# Antibody Mutations at a Mixed Polar and Hydrophobic Site on SdhE

An antibody directed at this site has to cover hydrophobic side chains that lie directly beside charged ones. Burying the former is usually rewarding, while taking water away from the latter is costly. The target is the FAD assembly factor SdhE from Alphaproteobacteria, and the site is built from helices and their adjoining loops.

Target sequence: MADSETHEDCPGRDVRLRRLKFRSWHRGIKEMDLILGHFADSALESLTDSELDQYEALIEVEDTVLYNWVTGRENVAPEHDTGLLTRIRTFNHMKGPLWQQ

Starting antibody Fv: VH: QVQLVQSGAEVKKPGASVKVSCKASGYDITFHVTNWMRQAPGQGLEWMGWIFAVLNSATYADKFQGRVTFTLDTSISTAYMELSRLRSDDTAVYYCARDDDDQGITAFAYWGQGTLVTVSS VL: DVVMTQSPLSLPVTLGQPASISCRSSQSLDEGGEPARLHWYLQKPGQSPQLLIYLVSNRLSGVPDRFSGSGSGTDFTLKISRVEAEDVGVYYCMQNDIGLSTFGQGTKLEIK

Predicted structure:
């Protein structure tokens, strides 16, 4: 696990992050756009390379399934039940002052 | 059988506020973005913003920032749009709408019938 | 904000003839290799808008196949192969990329 290409990887990491932000905002449903897009804008730059690998795998999940995991409407599949997913689930919480009148 | 039914027409004086309701049936409004648009007489459609309970947030188009507030009452499956400090150029038909996100369509497939708000002295 | 510009704004057409409506965005809608989030609506007289085409070229169920959408980047087109009386109304393009939605000005199609 040598880190011999760090100076060449800075532009590569920036490209990777830009693409992941784009993909986060361009989902199959608007709800996932908003959940993942806001998370990506806030947090993607702080993720480790291992966490970015987890994120890339996670966003390949079909959007209706992923939405049900993030909102707690279904249990998360074990292979995606990670600290990263927990951060996404806790980043944008339901039921605030905007919906009570 | 998704359906959006809006409150009736309103006549208001300049400086007042109006609150338009949008009652949703056939789905849980908590889990879907509700968008608001308006259309002045003889003019085009104008997006005003959205509200989404899962994110506990709303977004407003810049033109309406500071004058419009979106709220939800999930107990009666109803979204609200309130526009304050009304002016004559706020006279328009106001619409609520949502995507057909159950079919993966990110475009407004379901619209309310519209609510005419008339602002006149 | 992304500005959507339609042309023409007024489109008189003879029944049975083709019609074409252009929609141009102020910035590319598909730079990341994903399909553009560009949609078309028809508002018939006295009605709420109705979705016709989503993601550039996909017809919503129930929309006649005489309607077709195409385009990429900044240039998009709605075509009606043979205009019928029921097609009268105002056509809007809309983009909803990056969490914000923007409509074109509308194209009023009428029978001459």
């Amino acid at each position: 696990m040598a880190d011999s290409e760090t100076h060449e990887d800075c532009p590569g990491r920036d490209v990777r992050l830009r693409r992941l932000k784009f993909r986060s905002w361009h989902r199959g449903i608007k709800e996932m756009d908003l959940i993942l897009g806001h998370f990506a804008d806030s947090a993607l730059e702080s993720l480790t390379d291992s966490e970015l690998d987890q994120y890339e795998a996670l966003i390949e999940v079909e959007d209706t399934v992923l939405y049900n995991w993030v909102t707690g409407r279904e249990n998360v599949a074990p292979e995606h039940d990670t600290g990263l997913l927990t951060r996404i689930r806790t980043f944008n919480h339901m039921k605030g002052p905007l919906w009570q009148q | 059988q998704v359906q959006l039914v809006q409150s009736g027409a309103e006549v208001k004086k300049p400086g007042a506020s109006v609150k338009v309701s949008c009652k949703a049936s056939g789905y849980d409004i908590t889990f879907h973005v509700t968008n608001w648009m308006r259309q002045a007489p003889g003019q085009g459609l104008e997006w005003m913003g959205w509200i989404f309970a899962v994110l506990n947030s709303a977004t407003y188009a810049d033109k309406f920032q500071g004058r419009v507030t979106f709220t939800l009452d999930t107990s009666i499956s109803t979204a609200y749009m309130e526009l304050s400090r009304l002016r004559s150029d706020d006279t328009a038909v106001y619409y609520c709408a949502r995507d057909d996100d159950d079919q993966g369509i990110t475009a407004f497939a379901y619209w309310g019938q519209g609510t005419l708000v008339t602002v006149s002295s | 904000d992304v500005v959507m510009t339609q042309s023409p704004l007024s489109l008189p057409v003879t029944l049975g003839q083709p019609a074409s409506i252009s929609c141009r965005s102020s910035q590319s809608l598909d730079e990341g290799g994903e399909p553009a989030r560009l949609h078309w609506y028809l508002q018939k007289p006295g009605q709420s808008p109705q979705l016709l085409i989503y993601l550039v070229s996909n017809r919503l169920s129930g929309v006649p196949d005489r309607f077709s959408g195409s385009g990429s980047g900044t240039d998009f087109t709605l075509k009606i192969s043979r205009v019928e009386a029921e097609d009268v109304g105002v056509y809007y393009c809309m983009q909803n990329d990056i969490g914000l939605s923007t409509f074109g000005q509308g194209t009023k199609l009428e029978i001459k």

All structures and effects on binding described here are a prediction model's presumably reasonable estimates, and none has been measured. Numbering runs sequentially along each chain and follows no antibody convention. Antibody residues are marked heavy-chain or light-chain, and all others belong to the target. Each design makes one mutation in the current lead, initially the starting Fv, and is compared with that lead.

## CDR-L1 and the helix around F22

The first design carries light-chain G32F in CDR-L1, where the glycine only grazes target R19 and F22. The mutation is computed to be favorable, and this design becomes the current lead. The phenylalanine lies against R18, R19 and F22, and neighboring light-chain E31 also meets F22. The gain probably comes from placing a ring against aromatic and aliphatic surface that glycine cannot cover. Elsewhere, heavy-chain N56 acquires a hydrogen bond to the backbone of target L98.

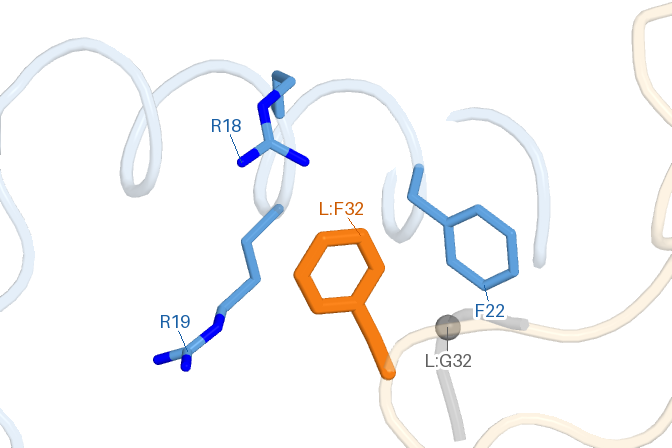
Light-chain G32F, with the old side chain in gray, the new one in orange, and target R18, R19 and F22 in blue. Only one of the repeated predictions is pictured each time, with dashes for its possible hydrogen bonds; the discussion ignores those that don't recur across predictions.

## CDR-H1 and CDR-H2

Heavy-chain V33H replaces a CDR-H1 valine that rests against target K30, E31 and L34 and hydrogen-bonds to E31 through its backbone. This design is computed to be strongly unfavorable, so the valine stays. The complex cannot be modelled with confidence, leaving the histidine's contacts unknown. A larger, polar ring may not fit where the antibody backbone approaches so closely.

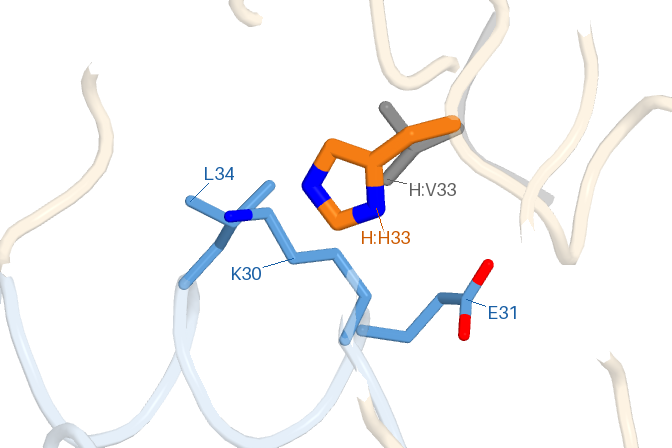
Heavy-chain V33H, laid onto the earlier design's pose, beside target K30, E31 and L34.

In CDR-H2, heavy-chain N56G removes a side chain that touches target P97 and L98 and hydrogen-bonds to the L98 backbone. The computed effect is neutral, and the current lead is retained. Glycine makes only a glancing contact with M94, which suggests that the lost interactions with the target's C-terminal segment contribute little.

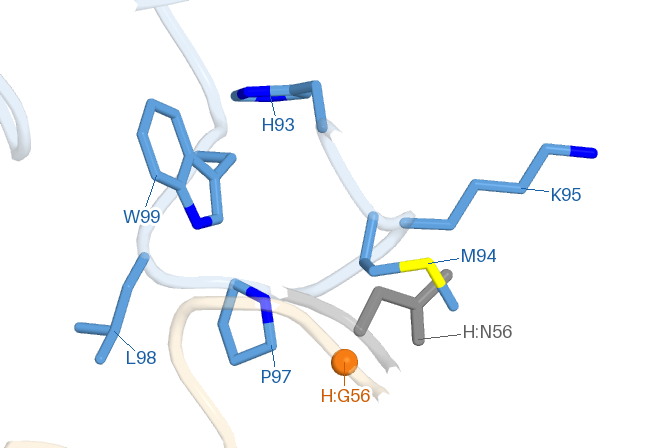
Heavy-chain N56G and the target segment from H93 to W99.

Heavy-chain F31T alters a CDR-H1 residue whose ring contacts target Y67, T71 and R73 and whose backbone hydrogen-bonds to Y67. It is computed to be unfavorable and is not kept. No reliable binding geometry emerges for this design, but threonine is plausibly too short to cover the surface that the ring spans.

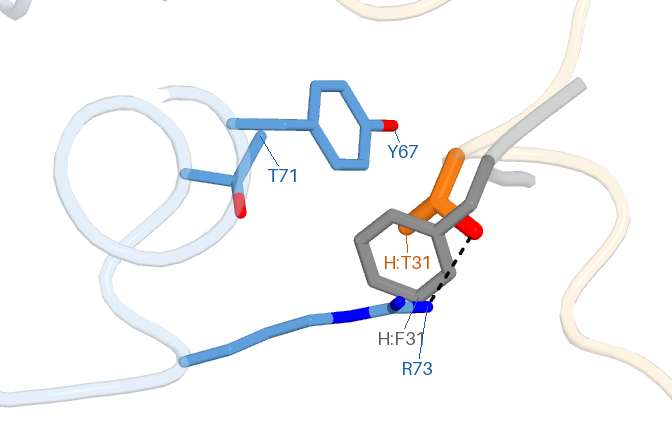
Heavy-chain F31T near target Y67, T71 and R73.

## Heavy-chain contacts around target E31

The next design introduces heavy-chain D101Y in CDR-H3. The aspartate touches target I29 and holds its negative charge close to that of E31. Tyrosine is computed to be favorable and enters the current lead. It contacts I29, E31, T64 and Y67, so relief of charge repulsion and added packing may both contribute. The gain comes despite lost contacts elsewhere, including the hydrogen bond from heavy-chain N56.

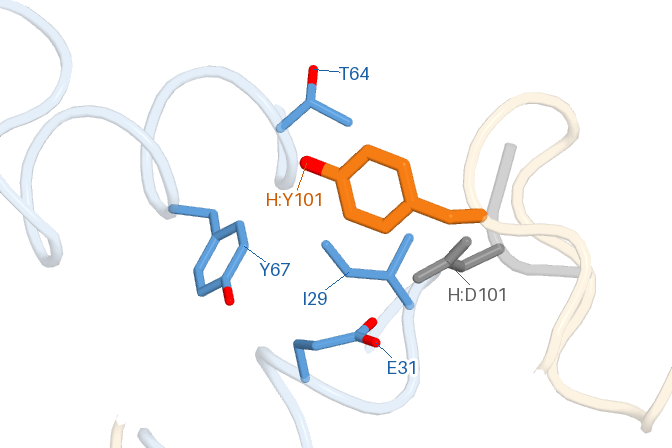
Heavy-chain D101Y among target I29, E31, T64 and Y67.

Heavy-chain V33R returns to the valine that packs against target E31 and bonds to it through the backbone. The result is computed to be strongly unfavorable, and the current lead stands. The antibody cannot be placed reliably on the target. Although arginine could in principle pair with E31, its outcome and that of histidine suggest that this position has little room for a large polar group.

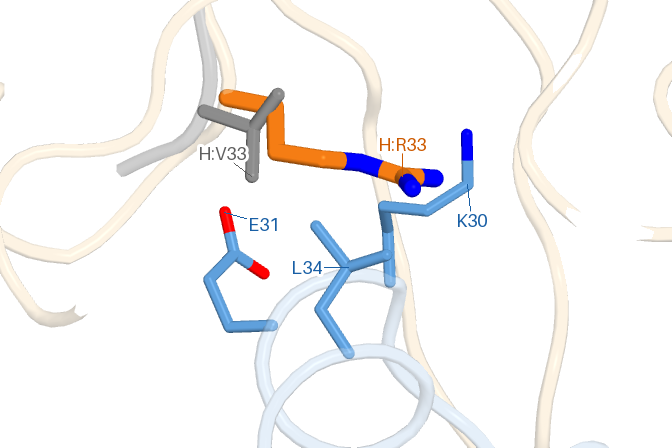
Heavy-chain V33R, superimposed on the earlier design's pose, with target K30, E31 and L34.

Heavy-chain Y101Q exchanges the tyrosine lying against target I29, E31, T64 and Y67 for a flexible amide. This mutation is computed to be favorable and is carried forward. Glutamine gives up T64 but still reaches I29, E31 and Y67, and it forms a hydrogen bond to E31. A neutral donor probably suits the carboxylate better than contact with a ring does. The light chain also adjusts around target K30: the backbone of light-chain N96 gains a hydrogen bond to it, while light-chain R37 brings a like charge close.

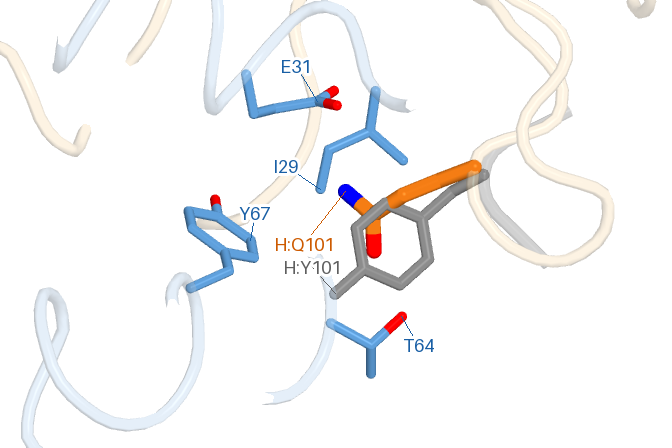
Heavy-chain Y101Q with target I29, E31, T64 and Y67.

## Light-chain contacts with F22 and W25

Light-chain E34Y changes a CDR-L1 glutamate that leans on target F22. The design is computed to be about level with the current lead and is not adopted. Tyrosine contacts F22, R23 and H26 and hydrogen-bonds to R23. However, heavy-chain Q101 loses its packing against E31, and light-chain N96 loses its bond to K30. These changes may offset each other, or the new contacts may simply be worth little.

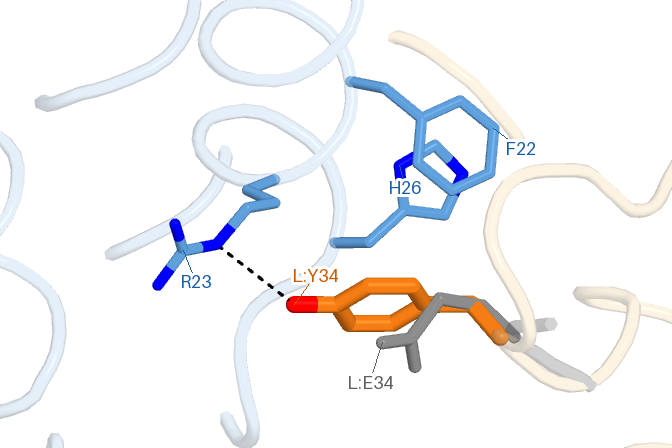
Light-chain E34Y beside target F22, R23 and H26.

In CDR-L3, light-chain I98R replaces an isoleucine that sits against target W25. Arginine is computed to be favorable, making this design the current lead. It also contacts W25, and elsewhere heavy-chain D99 now touches K30. The contacts do not clearly explain the gain, although a long side chain ending in a flat guanidinium group may cover the indole better than a branched one.

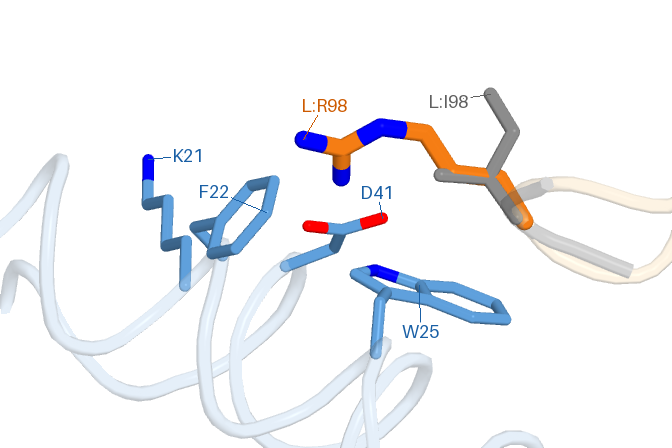
Light-chain I98R with target K21, F22, W25 and D41.

## CDR-H2 and the target's C-terminal segment

Heavy-chain A58Y enlarges a CDR-H2 residue that has no consistent contact with the target. The change is computed to be neutral, so alanine remains. The tyrosine reaches M94, while heavy-chain V54 loses contact with I35. Extra aromatic surface at this edge appears to bring no net benefit.

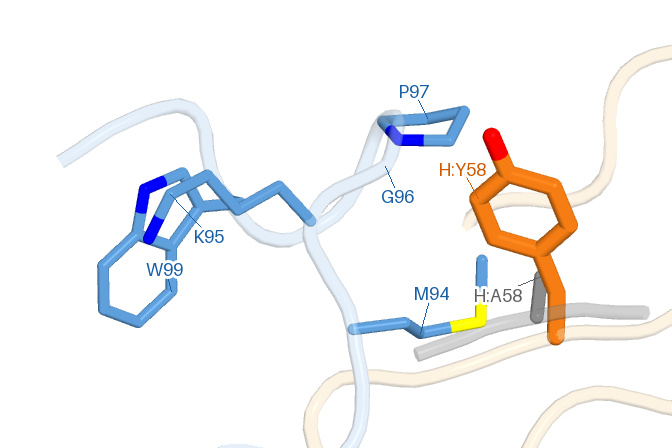
Heavy-chain A58Y near target M94, K95, G96, P97 and W99.

The adjacent serine, changed in heavy-chain S57L, likewise lacks a regular partner on the target. This design is computed to be neither favorable nor unfavorable and is set aside. Leucine merely brushes H38 and L98, probably burying too little surface to matter. Heavy-chain N56 gains a contact with G96, and heavy-chain D99 loses its contact with K30.

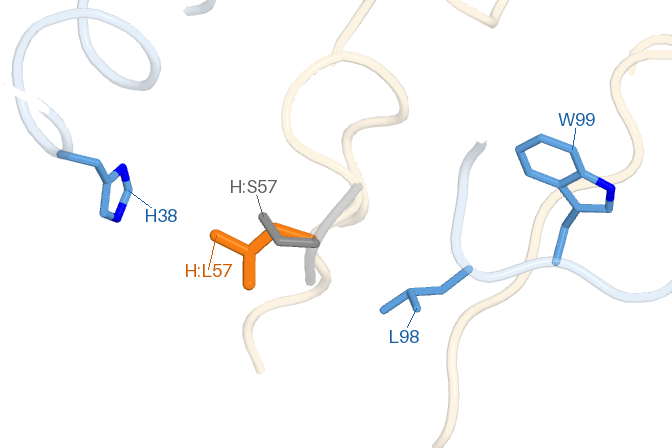
Heavy-chain S57L beside target H38, L98 and W99.

## CDR-H3 and the flanks of the interface

Heavy-chain Q101S shortens the glutamine that, in the current lead, touches target I29 and Y67 and hydrogen-bonds to E31. The shorter residue is computed to be unfavorable, and glutamine is kept. Serine preserves the I29 contact and the hydrogen bond but no longer reaches Y67, and heavy-chain V54 parts from I35. The hydrogen bond alone therefore seems insufficient to account for glutamine's advantage.

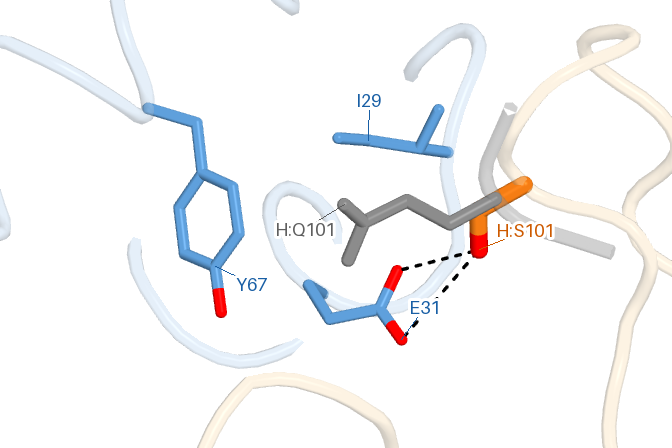
Heavy-chain Q101S with target I29, E31 and Y67.

On the CDR-H2 flank, heavy-chain S57G removes the serine side chain, which makes no lasting target contact. The computed outcome is essentially unchanged, as is the current lead. Glycine lies at the fringe of M94 and L98, and heavy-chain W50 picks up a contact with M94. With serine, leucine and glycine faring alike, side-chain size seems unimportant here.

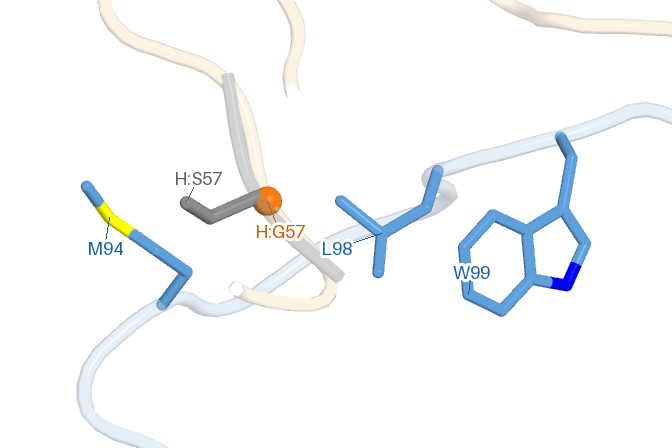
Heavy-chain S57G near target M94, L98 and W99.

On the CDR-L3 flank, light-chain R98F puts an aromatic ring in place of the arginine resting on target W25. The exchange is computed to be neutral, and arginine stays. Phenylalanine contacts F22, W25 and H26, and light-chain D97 gains packing against H26, while heavy-chain D99 loses K30. Positive charge thus appears dispensable at this position. What arginine and phenylalanine share, and isoleucine lacks, is a planar group that could lie against the tryptophan.

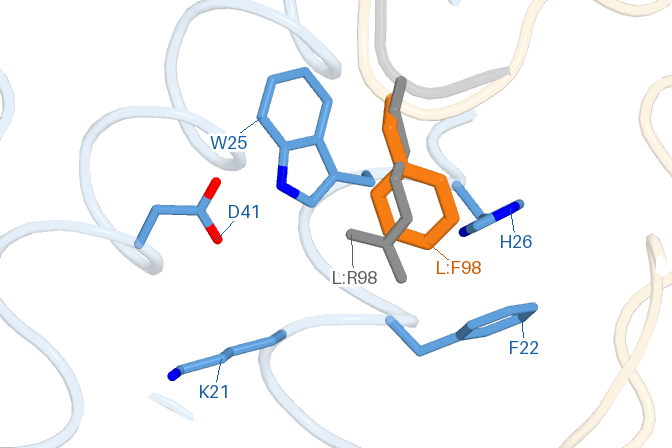
Light-chain R98F among target K21, F22, W25, H26 and D41.

## The target segment from I29 to I35

Heavy-chain Q101E converts the amide that hydrogen-bonds to target E31, on a side chain touching I29 and Y67, into a carboxylate. The mutation is computed to be strongly unfavorable and is dropped. Glutamate contacts I29 and E31, but the hydrogen bond and the Y67 contact are gone, as is the contact between heavy-chain D99 and K30. Because glutamine and glutamate are nearly the same shape, repulsion from E31 is the likely cause. This agrees with the gain on replacing the original aspartate.

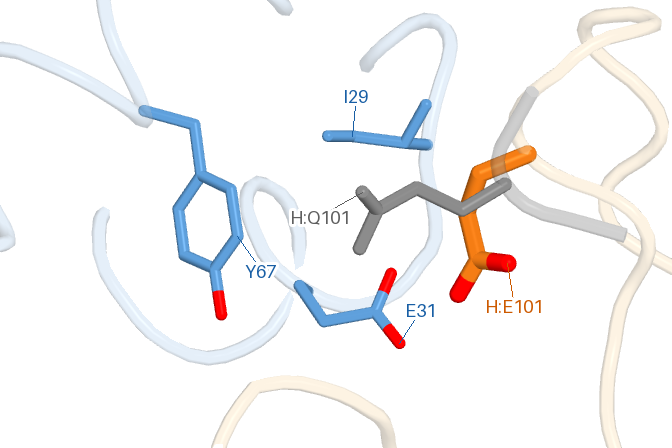
Heavy-chain Q101E beside target I29, E31 and Y67.

Heavy-chain F52V replaces a CDR-H2 ring that lies against target E31, L34, I35 and Y67. Valine is computed to be unfavorable by a wide margin, so the current lead keeps phenylalanine. Only a faint contact with L34 remains, and the antibody shifts on the target. Heavy-chain V54 leaves I35, and heavy-chain D99 comes close to the like charge of E31. The ring probably both fills this hydrophobic patch and helps set the antibody's orientation.

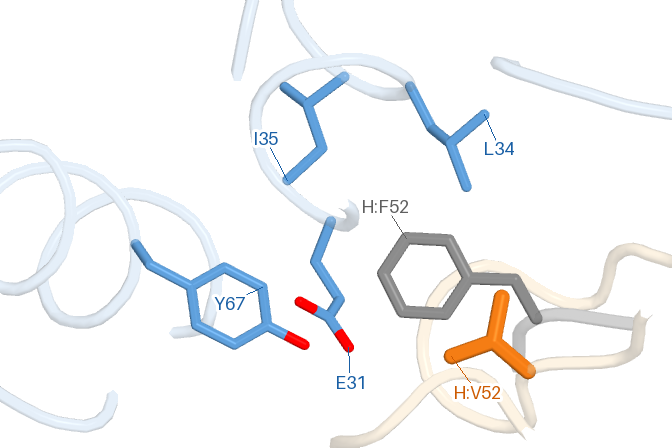
Heavy-chain F52V with target E31, L34, I35 and Y67.

Light-chain N96D places a negative charge at a CDR-L3 position where asparagine has only marginal contact with target K30. It is computed to make no appreciable difference and is not carried forward. The aspartate forms a salt bridge with K30 but also lies near D33, so attraction and repulsion may cancel. Light-chain E34 gains a salt bridge with R23, and light-chain R37 moves its hydrogen bond from the backbone of R27 to that of W25.

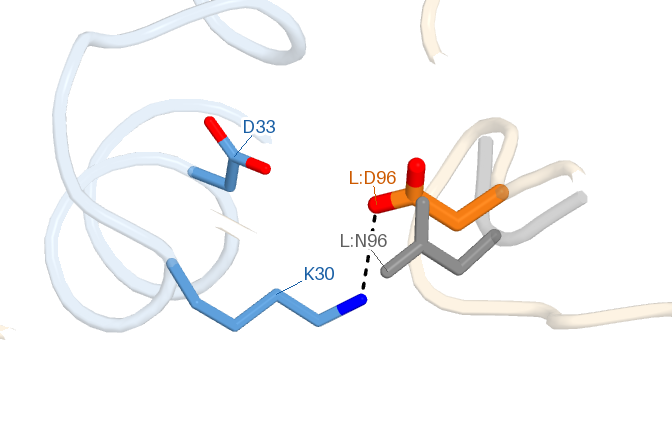
Light-chain N96D near target K30 and D33.

## The complete interface

The best design overall combines light-chain G32F, light-chain I98R and heavy-chain D101Q, the last reached by way of tyrosine. It is computed to be far more favorable than the starting Fv, and its interface is predicted with confidence.

Final antibody Fv: VH: QVQLVQSGAEVKKPGASVKVSCKASGYDITFHVTNWMRQAPGQGLEWMGWIFAVLNSATYADKFQGRVTFTLDTSISTAYMELSRLRSDDTAVYYCARDDQDQGITAFAYWGQGTLVTVSS VL: DVVMTQSPLSLPVTLGQPASISCRSSQSLDEFGEPARLHWYLQKPGQSPQLLIYLVSNRLSGVPDRFSGSGSGTDFTLKISRVEAEDVGVYYCMQNDRGLSTFGQGTKLEIK

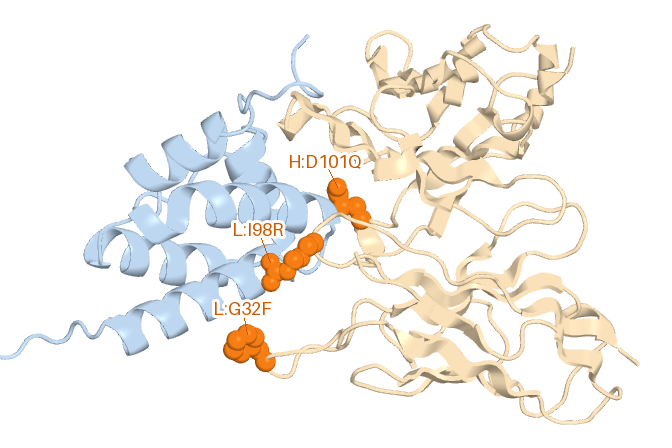
The final complex, with the target in pale blue, the antibody in pale orange, and side chains that differ from the start as orange spheres.

The predictions favor a hydrophobic heavy-chain surface over target L34, I35, Y67 and T71. Aromatic rings at heavy-chain F31 and F52 are preferred to the smaller residues tried, and compact heavy-chain V33 is strongly preferred to histidine or arginine. Heavy-chain W50, V54 and L55 complete this surface, though no mutation tests them. Beside target E31, heavy-chain position 101 does best with a neutral hydrogen-bond donor long enough to reach Y67, as glutamine is.

On the other side of the site, predicted binding benefits from a ring at light-chain position 32 against R19 and F22, and from arginine or phenylalanine at light-chain position 98 against W25. Light-chain R37 pairs with D33 and light-chain D97 hydrogen-bonds to H26, but their contributions are also untested.

The predictions argue against an acidic side chain next to target E31, a bulky polar residue at heavy-chain position 33, and trimming the rings at heavy-chain positions 31 and 52. They are largely indifferent to the mutations tried at heavy-chain positions 56 to 58 and light-chain positions 34 and 96, where even a new hydrogen bond or salt bridge brings no computed gain.